Single-residue swaps in a nanobody against ferrous iron transport protein A

The target is ferrous iron transport protein A from Rhodococcus sp. D2-41.

Target sequence: MNLPRRRGGTGLAAAQVGVLVRLGAVEVDGTERLRLAEFGLRPGAVVTVLSHTAGGGRLVGFGANRIVLDRRTAGRLTVEGVA

Starting nanobody, numbered sequentially along the chain: QVQLQESGGGLVQAGGSLRLSCAASGNPIRYLSVGWYRQAPGKERELVASISRSGSTNYADSVKGRFTISRDNAKNTVYLQMNSLKPEDTAVYYCAAVFGLGEDLSQIKEEDFPYWGQGTQVTVSS

A model of the two together, with the target as the first chain:
């Protein structure tokens, strides 16, 4: 292991911009999980990272909805490929 | 979807005050980061003030000490209190918003705001 692998974070934080992904487990505190669910960000949701914000967050799109998540929160949303 | 509507603009003498309101509908403002932008004729639109979901504020140097941004989640409204107005504050003022979760959202750029109001004219006469 001569160089650390470049990691853009985990979960949604590591998702490629413009690629559809499906949310899996939402690994955040219960309060934040409730807030995410109110936006429709729950297991099974199909979302796309639209861009990286200047502060290192992610602009996330799903349908007509747009939400910015900071990098830590985006990293706690596990993802899988869309079949 | 979020719809934003500005109000409170108008004509005021230099040294006067105005309070702009940005009322949100469609979703609760408690999840929004909101920015006030302005555009004078012939100039690029510029950030005036912003307020995060948690209440952290940021101001353009040209308005520090004169303008105050605040939020009232119960009324689903963000305010821009503008004091000591100068003729150079003359512009169309726009509110813009994005849903944001997390603690480190202070660096939201103009292009990251998907929701914009229609604008309200502020004219400061000398």
């Amino acid at each position: 292991m001569n160089l650390p692998r470049r990691r853009g974070g985990t979960g949604l934080a590591a998702a490629q911009v413009g690629v559809l992904v499906r949310l899996g487990a939402v690994e955040v505190d219960g309060t934040e999980r409730l807030r995410l669910a109110e936006f429709g960000l729950r297991p099974g949701a199909v979302v796309t990272v639209l861009s990286h914000t200047a502060g290192g967050g992610r602009l996330v799109g799903f349908g007509a909805n747009r939400i910015v998540l900071d990098r830590r929160t985006a990293g706690r949303l596990t993802v899988e490929g869309v079949a | 979807q979020v719809q934003l509507q500005e109000s409170g603009g108008g004509l005021v003498q230099a040294g006067g005050s105005l309070r702009l309101s940005c009322a949100a509908s469609g979703n609760p403002i408690r999840y929004l980061s909101v920015g006030w932008y302005r555009q004078a004729p012939g100039k690029e639109r510029e950030l005036v003030a912003s307020i995060s979901r948690s209440g952290s504020t940021n101001y353009a140097d040209s308005v520090k000490g004169r303008f105050t941004i605040s939020r009232d989640n119960a009324k689903n409204t963000v305010y821009l209190q503008m004091n000591s107005l100068k003729p150079e504050d003359t512009a169309v003022y726009y509110c813009a918003a994005v849903f944001g979760l997390g603690e480190d959202l202070s660096q939201i750029k103009e292009e990251d705001f998907p929701y914009w109001g229609q604008g309200t004219q502020v004219t400061v006469s000398s």

All structures and binding outcomes described here are computer predictions, not measurements.

The first variant changes L to S at position 105, in the binder's CDR3 loop, and computed binding goes up. L105 lies against target V68 and D70, whereas S105 keeps no lasting contact with the target. Binder E103 settles against D70, while binder Q107 and K109 lose their contacts with target G55 and A54, respectively. Removing a bulky hydrophobic group from beside the charged D70 may let the loop sit more comfortably. This variant becomes the baseline, the best design so far, on which further swaps are made and against which they are compared.

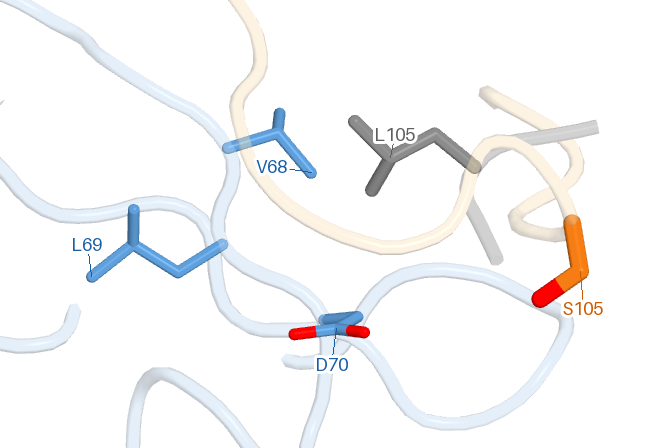
L to S at position 105 near target V68, L69 and D70, with the old side chain in gray, the new one in orange and target residues in blue. Dashes in these pictures mark polar contacts in a single prediction; the text counts only contacts that most of the models share.

Swapping F to K at position 99 in CDR3 leaves computed binding about level. F99 rests on target F39 and I67 and forms a backbone hydrogen bond with V68. K99 keeps the hydrogen bond and the I67 contact but gives up F39, and binder L101 also loses touch with I67. The backbone pairing seems to matter more than the aromatic ring, and the long aliphatic stem of lysine may supply enough nonpolar surface. The baseline keeps F99.

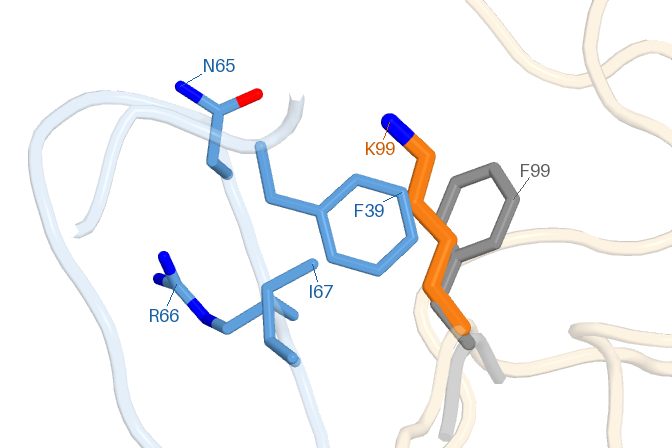
F to K at position 99, with target F39, N65, R66 and I67.

With L to Q at position 101, also in CDR3, the design is predicted to bind far more weakly. L101 nestles among target R35, L36, F39 and I67, and its backbone hydrogen-bonds to V68 and D70. The Q101 variant has no reliably predicted binding position. A likely cause is that a polar amide is costly to bury in this largely hydrophobic patch. The swap is dropped.

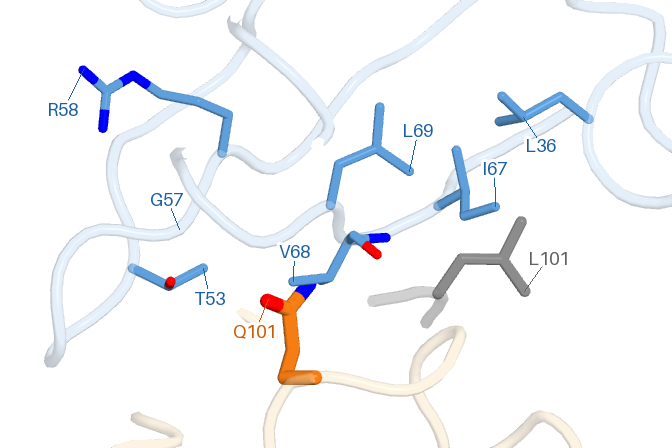
L to Q at position 101, overlaid on the baseline pose, with target L36, I67, V68 and L69 among the residues drawn.

A variant with D to G at position 112 in CDR3 ranks lower. D112 forms a hydrogen bond with target S51, and with glycine in its place the arrangement of the complex becomes uncertain. Glycine removes the carboxylate and makes the backbone more flexible, and either change could unsettle this end of the loop. D112 is retained.

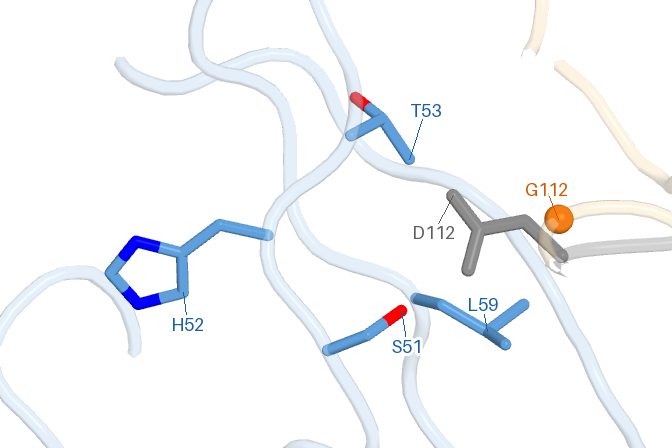
D to G at position 112, overlaid on the baseline pose, with target S51, H52, T53 and L59.

Changing Q to V at position 107 in CDR3 makes little difference to predicted binding. Q107 touches target A54, which lies in a loop, and shares a backbone hydrogen bond with it. V107 keeps the contact without the hydrogen bond, suggesting that this bond contributes little. The baseline is unchanged.

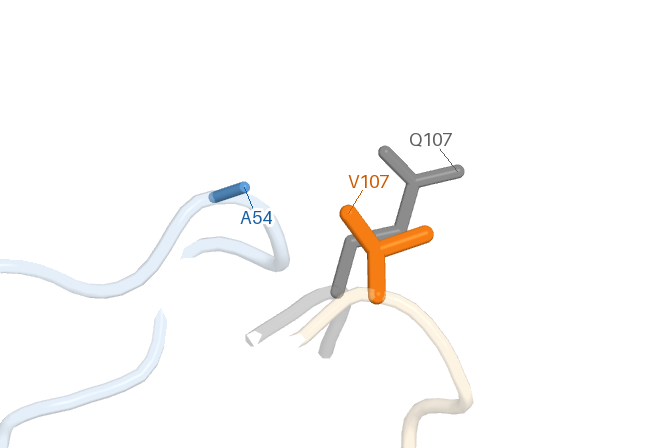
Q to V at position 107, beside target A54.

Computed binding goes down sharply with P to D at position 114, near the end of CDR3. P114 leans against target R66. An aspartate might seem a natural partner for that arginine, but the variant cannot be placed on the target with confidence. Proline restricts the backbone and offers a nonpolar ring to the arginine side chain, and a negative charge apparently does not make up for losing these features. Proline stays.

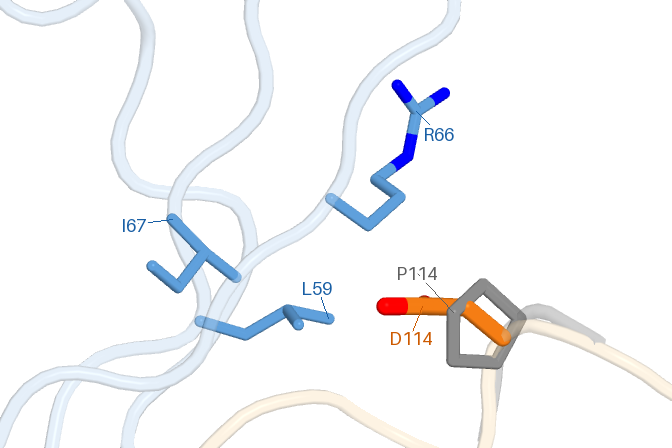
P to D at position 114, overlaid on the baseline pose, with target L59, R66 and I67.

The swap of S to N at position 106 in CDR3 ranks about the same as the baseline. S106 only grazes target T53, A54 and G57, and N106 makes no persistent contact. Exchanging one small polar residue for another appears to matter little at this edge of the interface, and the swap is not carried forward.

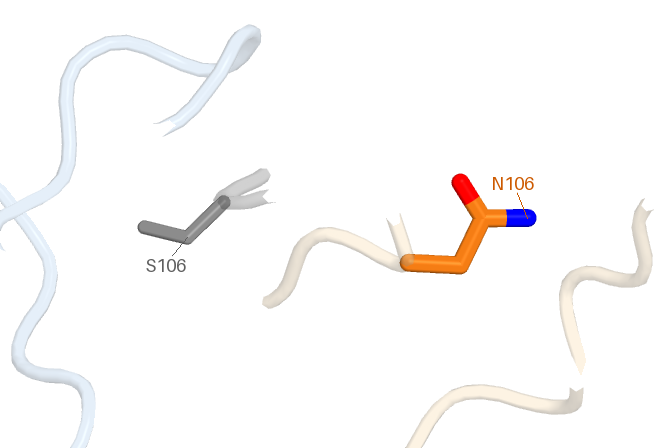
S to N at position 106, with the baseline binder overlaid on the variant's pose and no target residue near enough to draw.

In CDR1, R to E at position 30 is expected to give neither a stronger nor a weaker binder. In the baseline, binder R30 sits close to target R35, pairing two positive charges. Reversing the charge removes that potential repulsion, but E30 forms no salt bridge or other stable contact in its place. Both side chains may be exposed enough for water to screen their charges. The baseline keeps R30.

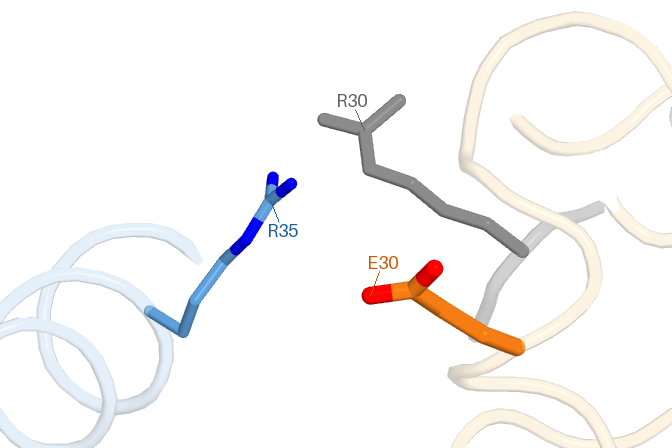
R to E at position 30, near target R35.

Replacing L with F at position 101 yields no clear change in computed binding. F101 preserves the contacts of leucine with target R35, L36, F39 and I67, along with the backbone hydrogen bonds to V68 and D70, and it also reaches L69. Elsewhere, binder E103 no longer rests against D70, and binder R53 comes near the like-charged target R35. The patch seems to accept a larger hydrophobic group without rewarding it, so L101 remains.

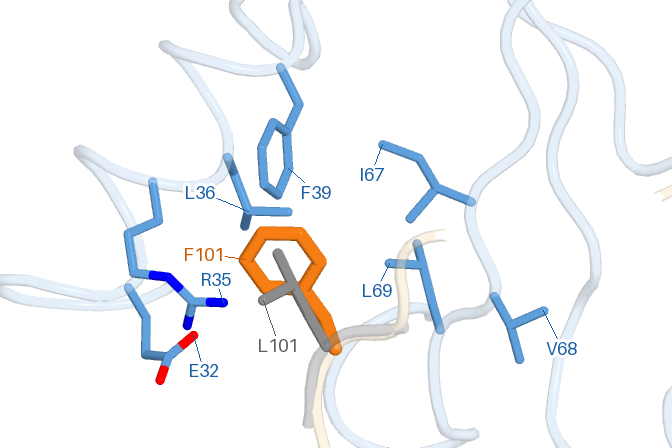
L to F at position 101, with target E32, R35, L36, F39, I67, V68 and L69.

The variant carrying L to N at position 101 is expected to be a much weaker binder. Where leucine fits against target L36, F39 and I67, asparagine leaves the complex without a dependable predicted structure. Asparagine is close to leucine in size, which points to polarity as the problem. Both amides tried here are heavily penalized while phenylalanine is tolerated, consistent with a need for a hydrophobic side chain. The swap is discarded.

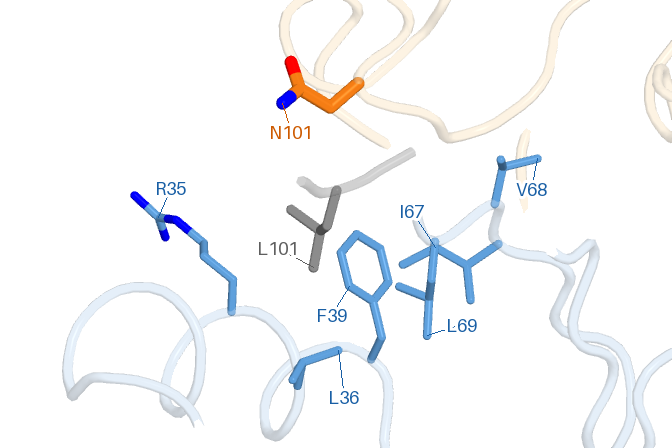
L to N at position 101, overlaid on the baseline pose, with target R35, L36, F39, I67, V68 and L69.

With D to H at position 112, computed binding goes down. The baseline's hydrogen bond from D112 to target S51 gives way to an uncertain binding position. Histidine can form hydrogen bonds and lacks the flexibility of glycine, yet it also ranks below aspartate. The shared loss of a compact, negatively charged side chain is therefore a plausible explanation for both results. D112 is again retained.

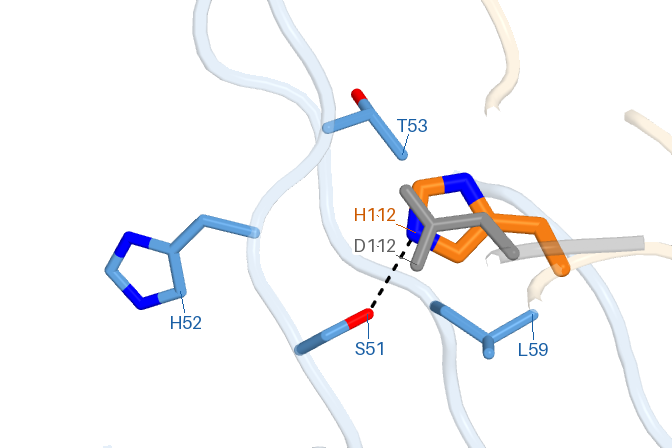
D to H at position 112, with target S51, H52, T53 and L59.

Swapping G to S at position 100 in CDR3 leaves the ranking essentially unchanged. G100 only brushes target I67 and V68, while S100 makes firmer contact with V68. Binder Y31 gains a contact with target F39, but binder L101 loses I67 and binder R53 approaches the positive charge of target R35. There appears to be room for a small side chain, with gains and losses perhaps cancelling. Glycine stays in the baseline.

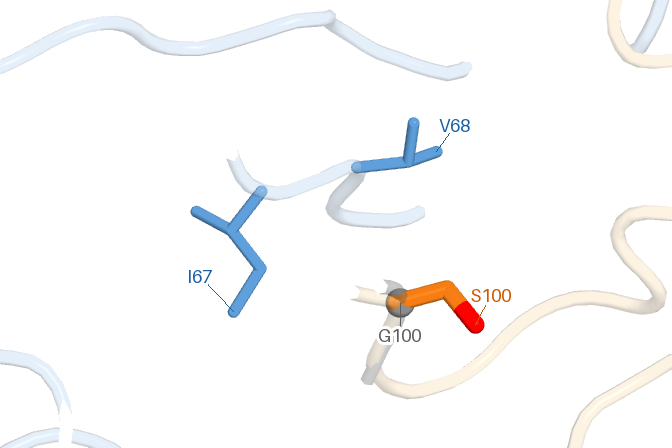
G to S at position 100, with target I67 and V68.

A variant with Q to H at position 107 is predicted to bind about as tightly as the baseline. H107 loses the backbone hydrogen bond to target A54 and only skims that residue. Glutamine, valine and histidine rank alike despite their different chemistry, so this position probably carries little of the interface. The swap is not kept.

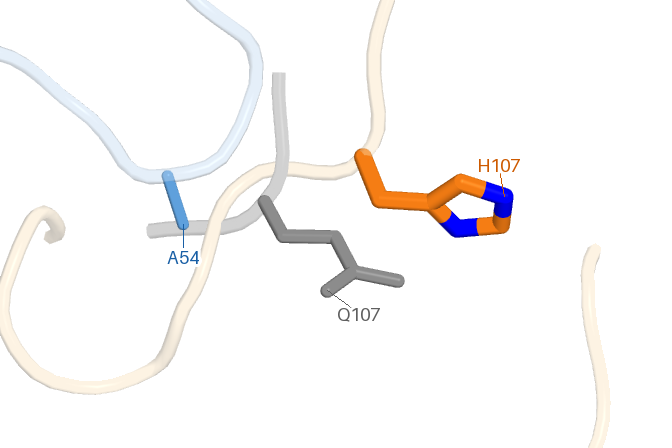
Q to H at position 107, beside target A54.

Changing G to P at position 102 in CDR3 ranks far lower. G102 has only glancing contact with target E32, D70 and T73, but it lies between binder L101 and E103, whose backbones both hydrogen-bond to D70. With proline, no trustworthy binding position emerges. Its ring adds bulk and forbids many backbone angles open to glycine, which may stop the loop from taking the shape those bonds require. G102 remains.

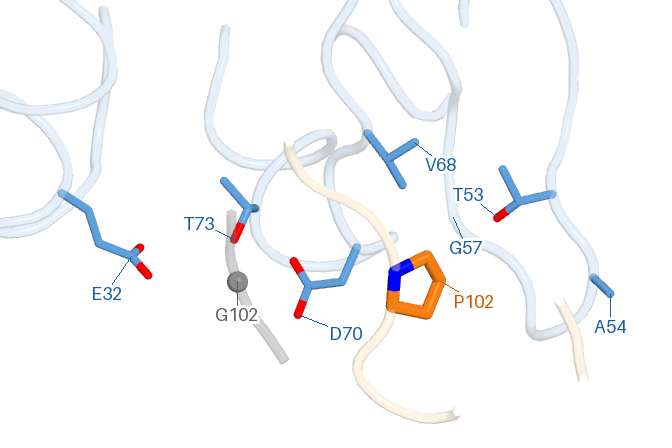
G to P at position 102, overlaid on the baseline pose, with target E32, V68, D70 and T73 among the residues drawn.

The design with E to L at position 103 in CDR3 is predicted to bind more weakly. E103 lies against target D70 and hydrogen-bonds to it through the backbone, whereas the placement of the L103 variant is uncertain. Leucine could in principle make the same backbone bond, so the contacts do not fully explain the decline. A hydrophobic side chain may be poorly suited to the polar surroundings of D70. The baseline keeps E103.

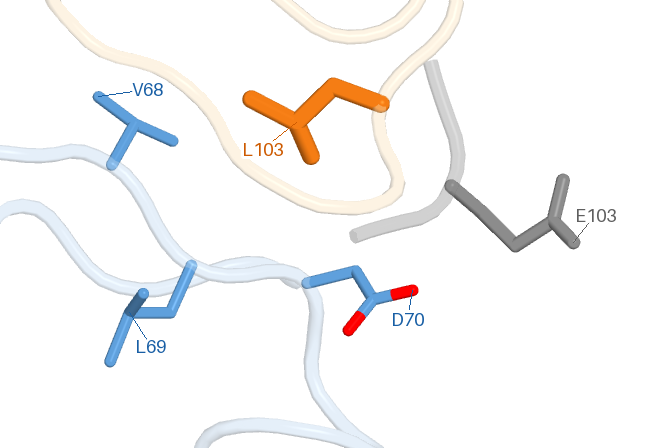
E to L at position 103, with target V68, L69 and D70.

With V to I at position 98 in CDR3, the design ranks higher. V98 touches only target V68, while I98 extends along the same strand to R66 and I67 as well. Binder F99 gains target R35, and binder L101 trades R35 and I67 for E32. Binder D112 loses its hydrogen bond to S51, so that particular bond is evidently dispensable in this design. The extra carbon of isoleucine probably fills space against the strand while preserving the branched, hydrophobic character of valine. This variant becomes the baseline.

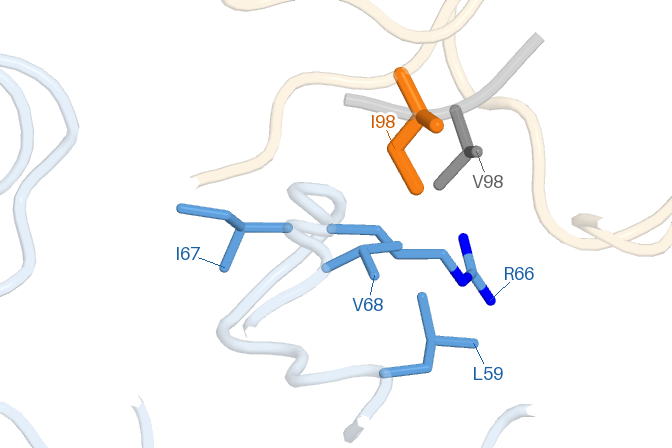
V to I at position 98, with target L59, R66, I67 and V68.

In CDR2, R to K at position 53 is predicted to bind far more tightly. Binder R53 has only marginal contact with target V68, and K53 has no consistent target contact. The gains appear in CDR3, where binder L101 now reaches target L69 and T73 and binder D104 forms a hydrogen bond with target T53. Since the positive charge is conserved, the effect is likely indirect, with the slimmer lysine perhaps giving CDR3 room to settle. The swap joins S105 and I98 in the new baseline.

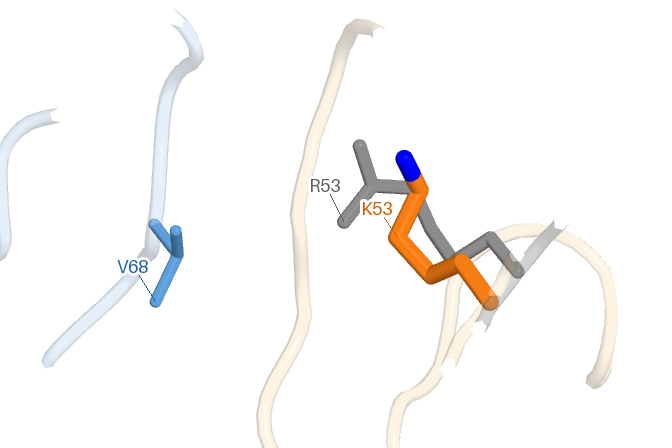
R to K at position 53, near target V68.

Swapping G to H at position 26 in CDR1 leaves computed binding about where it was. G26 is only fleetingly in contact with target R35, and H26 does not engage the target in any lasting way. The position seems peripheral enough to accommodate a larger side chain without benefit, and the baseline stands.

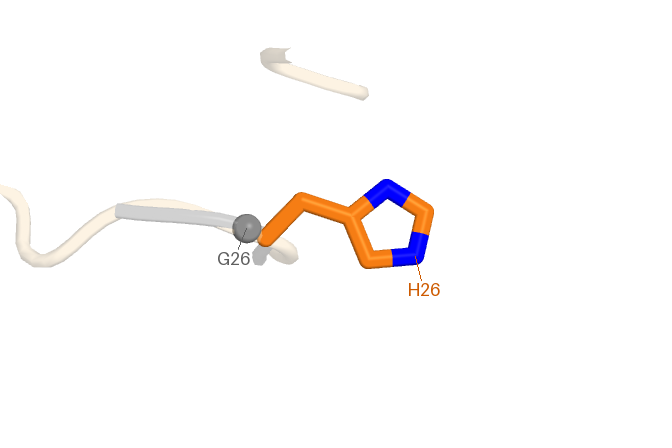
G to H at position 26, with no target residue near enough to draw.

The best design overall combines L to S at position 105, V to I at position 98 and R to K at position 53. It is expected to be a much stronger binder than the starting nanobody, and its interface is predicted with confidence.

Final sequence: QVQLQESGGGLVQAGGSLRLSCAASGNPIRYLSVGWYRQAPGKERELVASISKSGSTNYADSVKGRFTISRDNAKNTVYLQMNSLKPEDTAVYYCAAIFGLGEDSSQIKEEDFPYWGQGTQVTVSS

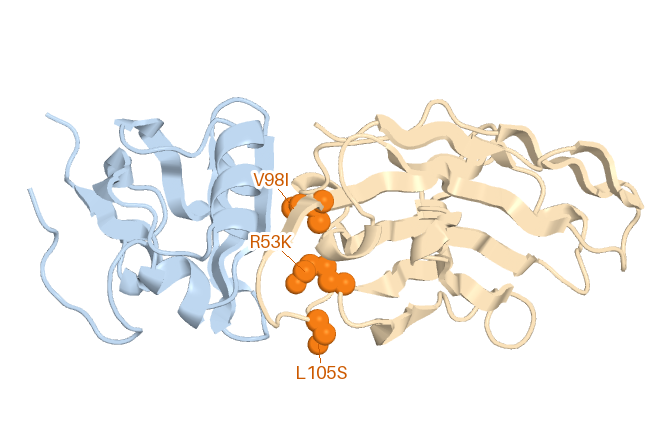
The whole final complex, with the target in pale blue, the binder in pale orange and the side chains that differ from the start as orange spheres.

Against this target, the predictions favor a CDR3 that pairs with the strand around target V68 and covers the neighboring hydrophobic surface. Binder F99 and L101 make backbone hydrogen bonds to V68, and L101 and E103 do so to D70. Position 101 calls for a hydrophobic side chain, leucine or phenylalanine, and in the final design its leucine meets target E32, L36, L69 and T73. Isoleucine is preferred to valine at position 98, where it spans target R66 to V68. Position 99 is more forgiving, accepting lysine as well as phenylalanine.

Around this core, the predictions favor glycine at binder position 102, glutamate at 103, aspartate at 112 and proline at 114. In the final design, D112 forms a salt bridge with target R66, and P114 lies against the same arginine. Binder D104, S106 and Y115 add hydrogen bonds to target T53, the A54 and G55 backbone, and N65, respectively, while CDR1 meets target R35. Serine is preferred to leucine at position 105 and lysine to arginine at 53, although neither needs to contact the target. Positions 26, 30, 100, 106 and 107 tolerate the swaps tried without gaining from them. The changes to avoid, according to the predictions, are above all a polar amide at 101, proline at 102 and aspartate at 114, followed by leucine at 103 and glycine or histidine at 112.